Side-chain changes in a minibinder against a DinB-like protein

A leucine flanked by a lysine and an aspartate on one helical face is the landmark of this site on a DinB-like domain-containing protein from Chloroflexota.

Target sequence: MIHQLLSPAKALRTIRKTHALLVDLLRGVSQEQAETLRDGADGWSVLFVVCHLRDYEIIYRERIEAALTQERPTFTVVPNDELARRGAYAQQDLRAVLADLGSRRAELIARLEGLSDDQWRRQGIHPEQGPGTVLDMAINVGLHDVDHLEQIARCLEPLRRAEGRG

Starting 75-residue binder: DLIAALEEIQDIFDRVTDNLDTPDMSAEEVRAMLEALERRVERARPDLSDEEYEEIQQLMKRIRFLVRYLRLKER

Here is the predicted structure of the unmutated complex.
């Protein structure tokens, strides 16, 4: 349903805007705030979420490139805790990770802008979710962004209450 | 109809995000539109497959996020 109503152009506009929302939402957030503000008592910190988004940018790019160069490849899945361990998320610099993510998003968009209709229809296989096209994957970048934007906004809510007690 | 609801979701998203410094809608306006959309979707629920319903809920997350985002900016 949703994938039938979204064009490549709409998908690309969306992931540009979700990234812009992320940058705006994090404006003024300090490294200490990103390390300490969490999605509930047992939840991820802002820093963890941003590192996760950057790692998934790499993962989505790799899956898209595999679908473009191989015939219906099956993707591997790395658990989130393993990604966090490999990336040493607690030790990362918020602004450096955000800048790296932004650079990678610009490269992804540029890469996708050049695709033919046939390339957009190429598929890869997620071992749990099944087949998806390159277009499906681009749409999923945007959906994944929104899930984590909501999460970050929840993390930041106490900060805004303290600033705007009026 | 369902297509109209999906187009409205996209229009709200575009209106808020086209200029992040001066969003075209307030948090309260977006919340009111979200509530109306939720009622329309639930009223249509018997006519939707589980897959269609889930896809609409994924798009609705955009609007739910926008309410929270605008509240953070308006404070």
């Amino acid at each position: 349903m949703i994938h039938q109503l979204l064009s490549p152009a709409k998908a690309l506009r969306t992931i540009r805007k979700t990234h812009a929302l992320l940058v705006d939402l994090l404006r003024g957030v300090s490294q200490e705030q990103a390390e300490t503000l969490r999605d509930g008592a047992d939840g991820w910190s802002v820093l963890f979420v941003v590192c996760h988004l950057r790692d998934y940018e790499i993962i989505y790019r790799e899956r898209i490139e595999a679908a473009l160069t191989q015939e219906r490849p099956t993707f591997t899945v790395v658990p989130n805790d393993e990604l966090a361990r490999r990336g040493a998320y607690a030790q990362q610099d918020l602004r450096a990770v955000l800048a790296d993510l932004g650079s990678r998003r610009a490269e992804l968009i540029a890469r996708l802008e050049g695709l033919s209709d046939d390339q957009w229809r190429r598929q890869g296989i997620h071992p749990e979710q099944g087949p998806g096209t390159v277009l499906d994957m681009a749409i999923n970048v945007g959906l994944h962004d929104v899930d984590h934007l909501e999460q970050i906004a929840r993390c930041l809510e106490p900060l805004r209450r303290a600033e705007g007690r009026g | 109809d369902l297509i109209a609801a999906l187009e409205e979701i996209q229009d709200i998203f575009d209106r808020v995000t086209d200029n992040l410094d001066t969003p075209d809608m307030s948090a309260e306006e977006v919340r009111a539109m979200l509530e109306a959309l939720e009622r329309r979707v639930e009223r249509a629920r018997p006519d939707l497959s589980d897959e269609e319903y889930e896809e609409i809920q994924q798009l609705m997350k955009r609007i739910r996020f926008l309410v929270r985002y605008l509240r953070l900016k308006e404070r």

That leucine is target L21, between K17 and D24. The binder's first helix lies along target K17 and L21. Its third helix reaches from the target's N-terminus across L21 and a second target helix bearing D147, E150 and E157. Every structure and binding verdict here comes from computation, with no experimental measurement behind it. Each candidate adds binder mutations to the running best, initially the starting design.

1. I3Q and R75Q give a better predicted binder, and both carry forward. In the first helix, I3 has no steady contact, while Q3 grazes target L5. At the binder's tail, R75 only brushes target R160 and R161, whereas Q75 hydrogen-bonds to the R161 backbone. Removing a positive charge beside these arginines plausibly helps, though neither mutation is tested alone.

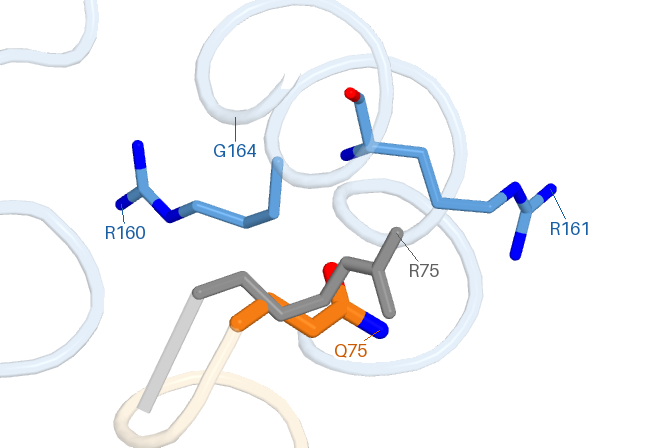
R75Q near target R160, R161 and G164, with the old side chain gray, the new one orange and target residues blue. Only one of the repeated predictions is pictured each time, with dashes for its possible hydrogen bonds; the discussion ignores those that don't recur across predictions.

2. With L2Y, D14Y and R68Y, the candidate is a poorer predicted binder than the running best. Y2 loses the leucine's contact with target L5. Y14 trades salt bridges to target R13 and K17 for contact with L5, K10 and T14. In the third helix, Y68 gives up bridges to target E150 and E157 for a hydrogen bond to R160. The pose shifts, and the lost charge pairs are a likely cost.

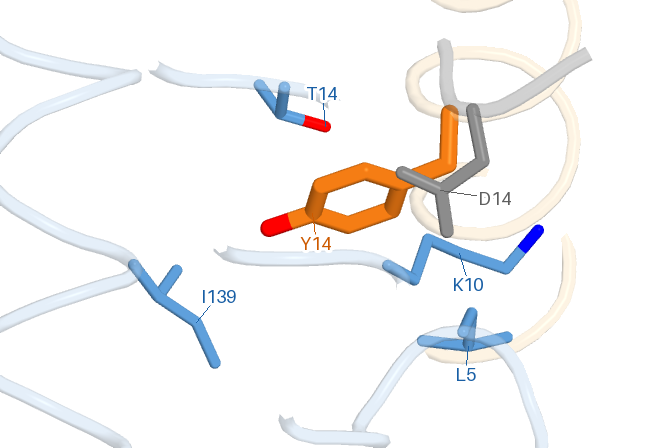
D14Y beside target L5, K10, T14 and I139, with the old binder laid onto the new pose.

3. I56V and Y69W, both in the third helix, leave predicted binding about level and are not kept. V56 meets target I2 as the isoleucine does. W69 reproduces the tyrosine's contacts, lying against target L21 and D24 and hydrogen-bonding to D24. Either aromatic hydrogen-bond donor appears to suit this spot.

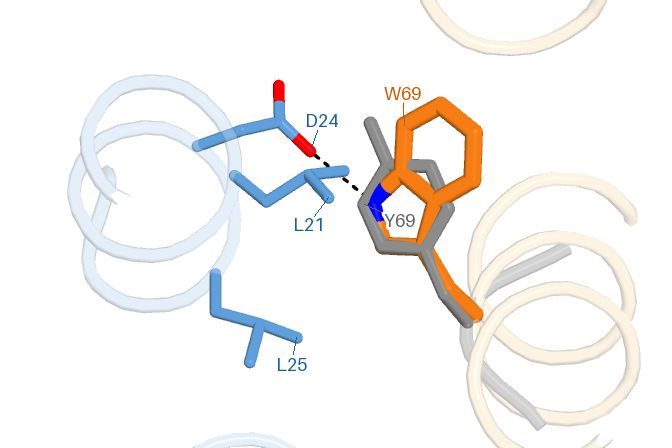
Y69W with target L21, D24 and L25.

4. A far poorer predicted binder results from F13D, D14L and L59W. F13 nestles among target T14, K17, T18 and L21, but D13 merely skims K17. L14 touches target R13 without the aspartate's salt bridges, while W59 retains the leucine's contacts with target I2 and L6. The damage probably lies in the first helix, which loses both nonpolar packing and charge pairing.

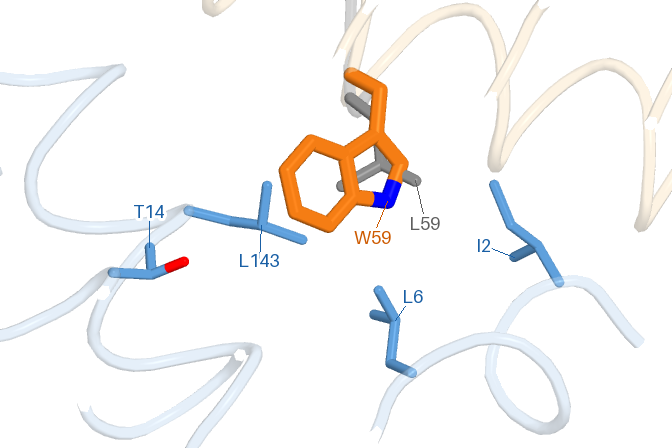
L59W among target I2, L6, T14 and L143.

5. L59Q, R68E and Y69V make a much poorer predicted binder. The complex cannot be modelled reliably, so the new contacts are unknown. In the running best, L59 touches target I2 and L6, R68 pairs with target E150 and E157, and Y69 covers target L21 and D24. Glutamate would presumably be repelled by those acids, and valine has neither the tyrosine's reach nor its hydroxyl.

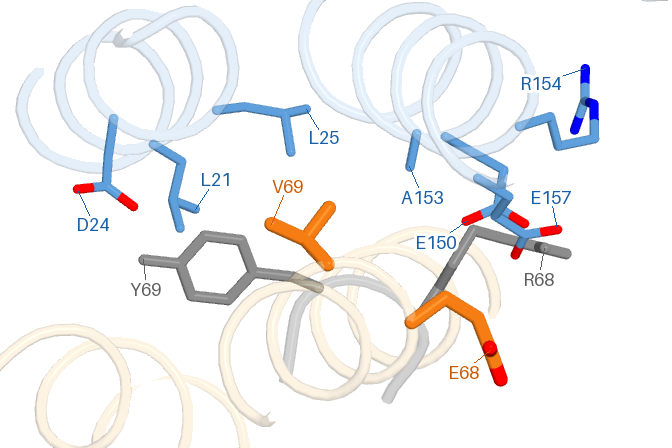
Y69V and R68E laid onto the earlier design's pose, near target L21, D24, E150 and E157.

6. The candidate with D14E, E55K and F65L is a comparable predicted binder, so the running best stands. E14 keeps the salt bridge to target R13, though not the one to K17. K55 still touches target I2 but drops the hydrogen bond to its backbone. L65 preserves the phenylalanine's contacts with target L21, L149 and E150, exchanging L25 for V146, which suggests an aliphatic side chain can serve here.

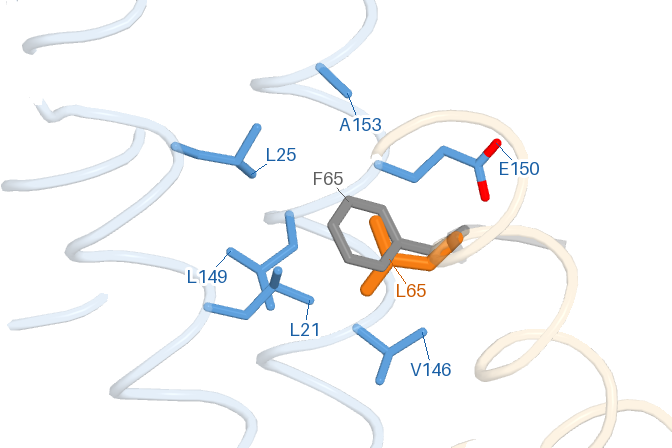
F65L amid target L21, L25, V146, L149 and E150.

7. E55I and I56Y produce no real change in predicted binding and are left behind. I55 rests against target M1 and I2 in place of the glutamate's hydrogen bond to the I2 backbone. Y56 loses the isoleucine's contact with I2. This end of the interface seems tolerant.

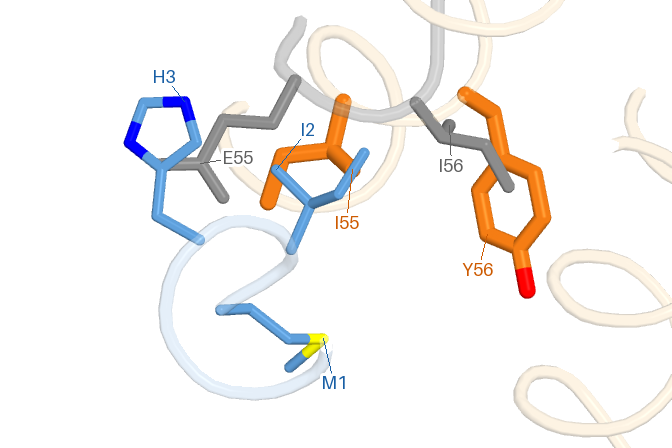
E55I and I56Y beside target M1, I2 and H3.

8. Combining F65M and Y69K yields a far poorer predicted binder. No dependable binding arrangement emerges, leaving only the old contacts to reason from. Both rings shield target L21, with F65 also reaching L25 and L149. Replacing them together with flexible chains, one of them charged, may leave that nonpolar patch badly covered.

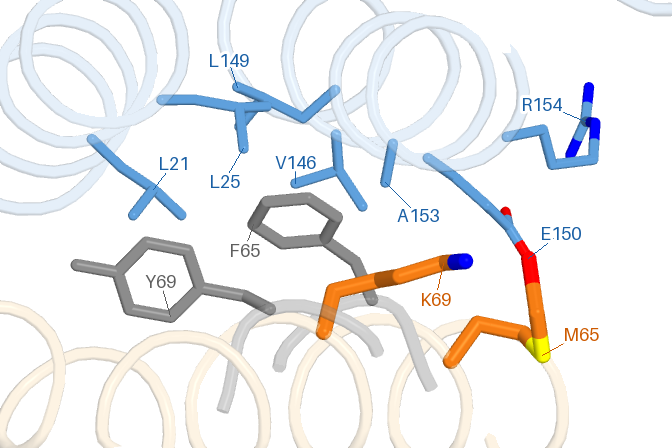
F65M and Y69K with target L21, L25, L149 and E150.

9. After F13L and Q75N, the design is a poorer predicted binder. L13 holds target T14 and K17 but falls short of T18 and L21, which the ring reaches. N75 loses the hydrogen bond to the target R161 backbone and only brushes nearby residues. Binder L20 also parts from target L21. Shorter reach at either mutated position could be responsible.

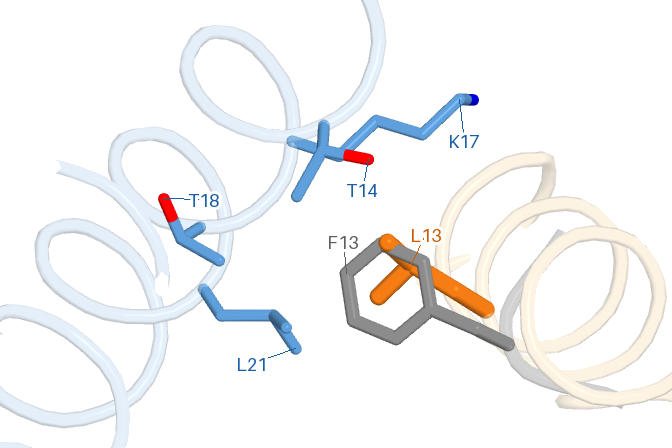
F13L facing target T14, K17, T18 and L21.

10. L6T and I56M give an essentially equivalent predicted binder and are not adopted. Binder T6 keeps the leucine's contact with target L5 but not I2, and M56 also lets go of I2. Contact with target I2 therefore looks dispensable.

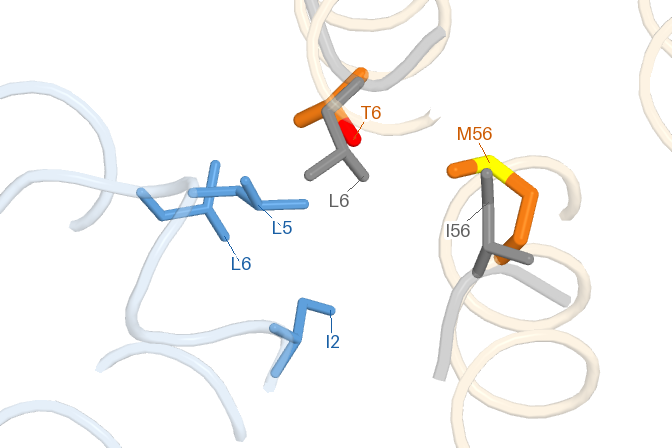
L6T and I56M near target I2, L5 and L6.

11. Q3M with K61Q is a poorer predicted binder. M3 loses just a glancing contact with target L5. In the third helix, K61 forms a salt bridge with target D147, whereas neutral Q61 only skirts V146, D147 and E150. The missing charge pair is the likelier cause, although the mutations are not separated.

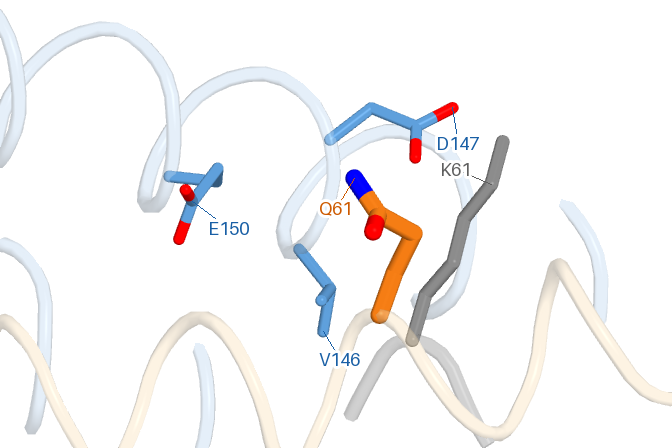
K61Q opposite target V146, D147 and E150.

12. L59Q and R62L make a better predicted binder, which becomes the running best. Q59 keeps contact with target L6 and releases I2. L62 stays against target V146 but gives up the arginine's contact and hydrogen bond with T14. These losses do not explain the gain. One possibility is that arginine is costly to bury in this fairly nonpolar spot. L59Q also appears in candidate 5, so suspicion there falls more on R68E and Y69V.

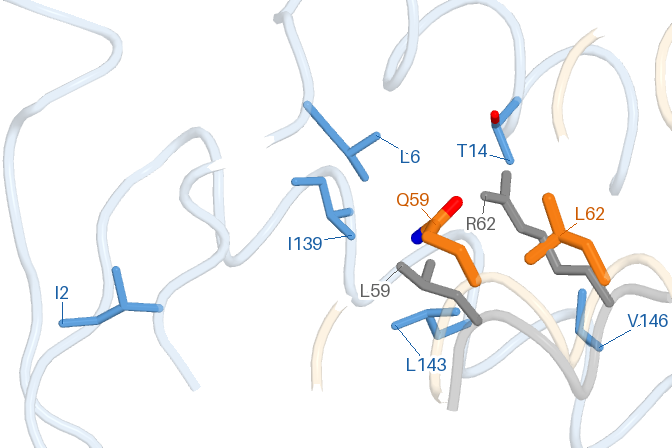
L59Q and R62L among target I2, L6, T14, L143 and V146.

13. Adding Q10F, L62H and Y69W gives a better predicted binder, and all three carry forward. Q10 hardly engages the target, but F10 settles against its L6, K10 and T14. H62 extends the leucine's contact with target V146 to T14 and L143. W69 keeps the tyrosine's hold on target L21 and D24. Since Y69W belongs to the neutral candidate 3, fuller packing by the rings at 10 and 62 is the more plausible source of the gain.

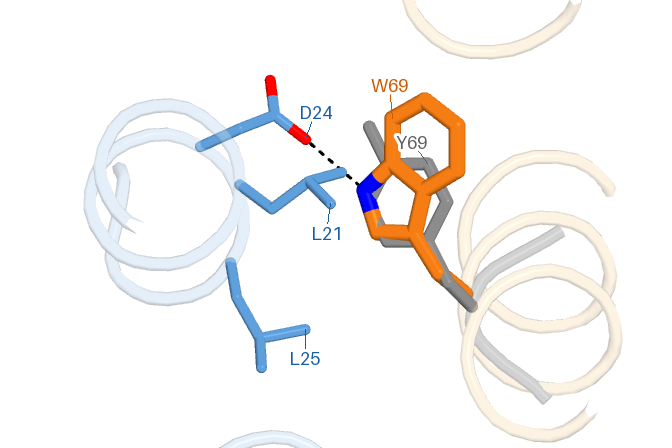
Y69W alongside target L21, D24 and L25.

14. L20F and R68D turn the running best into a far poorer predicted binder. In the loop after the first helix, F20 keeps target L21 but loses A20. D68 has no steady contact, forfeiting the arginine's bridges to target E150 and E157, and the pose shifts. As in candidate 5, an acid facing acids is the probable problem, though L20F may contribute.

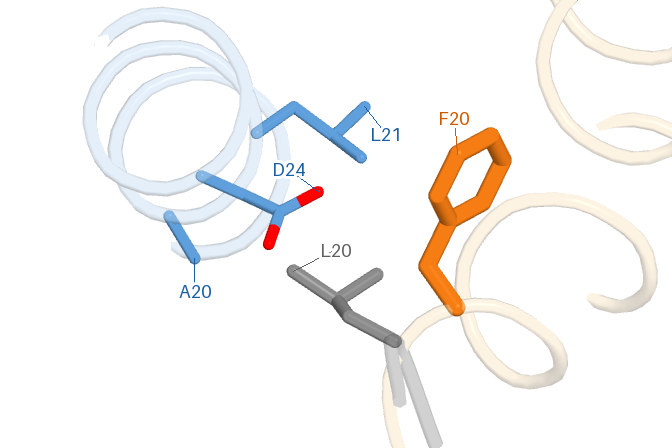
L20F next to target A20, L21 and D24.

15. With E51L, K61N and H62R, the result is a poorer predicted binder. L51 loses a faint contact with target Q4. N61 replaces the salt bridge to target D147 with a hydrogen bond, and R62 only grazes target T14, L143 and V146, where histidine sits snugly. Both of these latter changes could hurt, in line with candidates 11 and 12.

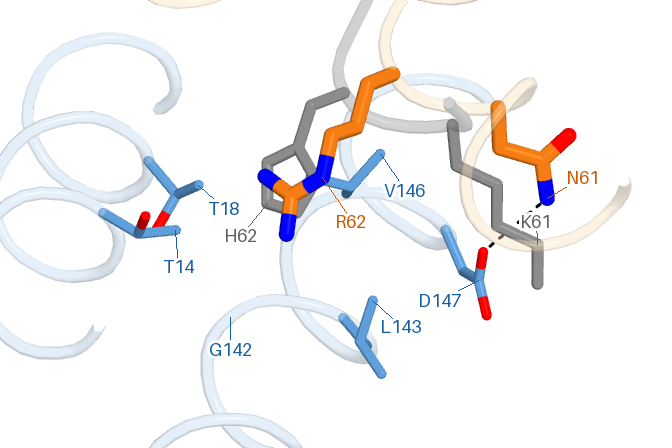
H62R and K61N with target T14, L143, V146 and D147.

The best design overall is candidate 13, a far better predicted binder than the start, with a confidently modelled interface. It carries I3Q, Q10F, L59Q, R62H, Y69W and R75Q.

Final sequence: DLQAALEEIFDIFDRVTDNLDTPDMSAEEVRAMLEALERRVERARPDLSDEEYEEIQQQMKHIRFLVRWLRLKEQ

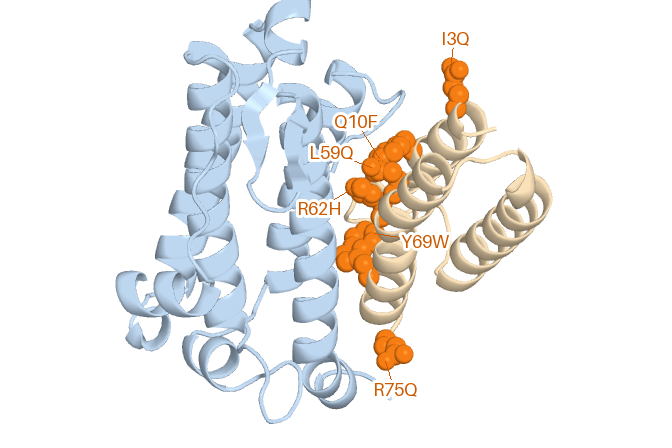
The final complex, with the target pale blue, the binder pale orange and side chains that differ from the start as orange spheres.

Because mutations always come in groups here, preferences at single positions are inferences. The predictions favor nonpolar cover around target L21: phenylalanine at binder position 13, phenylalanine or leucine at 65, and tyrosine or tryptophan at 69, which also hydrogen-bonds to target D24. Near target T14, they favor phenylalanine at 10 and histidine at 62.

Around that core, they favor complementary charges, with binder K61 facing target D147, R68 facing target E150 and E157, and an acid at binder 14 facing target R13. Glutamine suits position 75 beside the target's arginine-rich tail, while binder positions 6, 55 and 56 appear tolerant. The changes to avoid, as modelled, are removing the positive charge at 61 or 68, especially with an acid at 68, placing arginine at 62, and replacing the rings at 13 or 69 with smaller or charged side chains.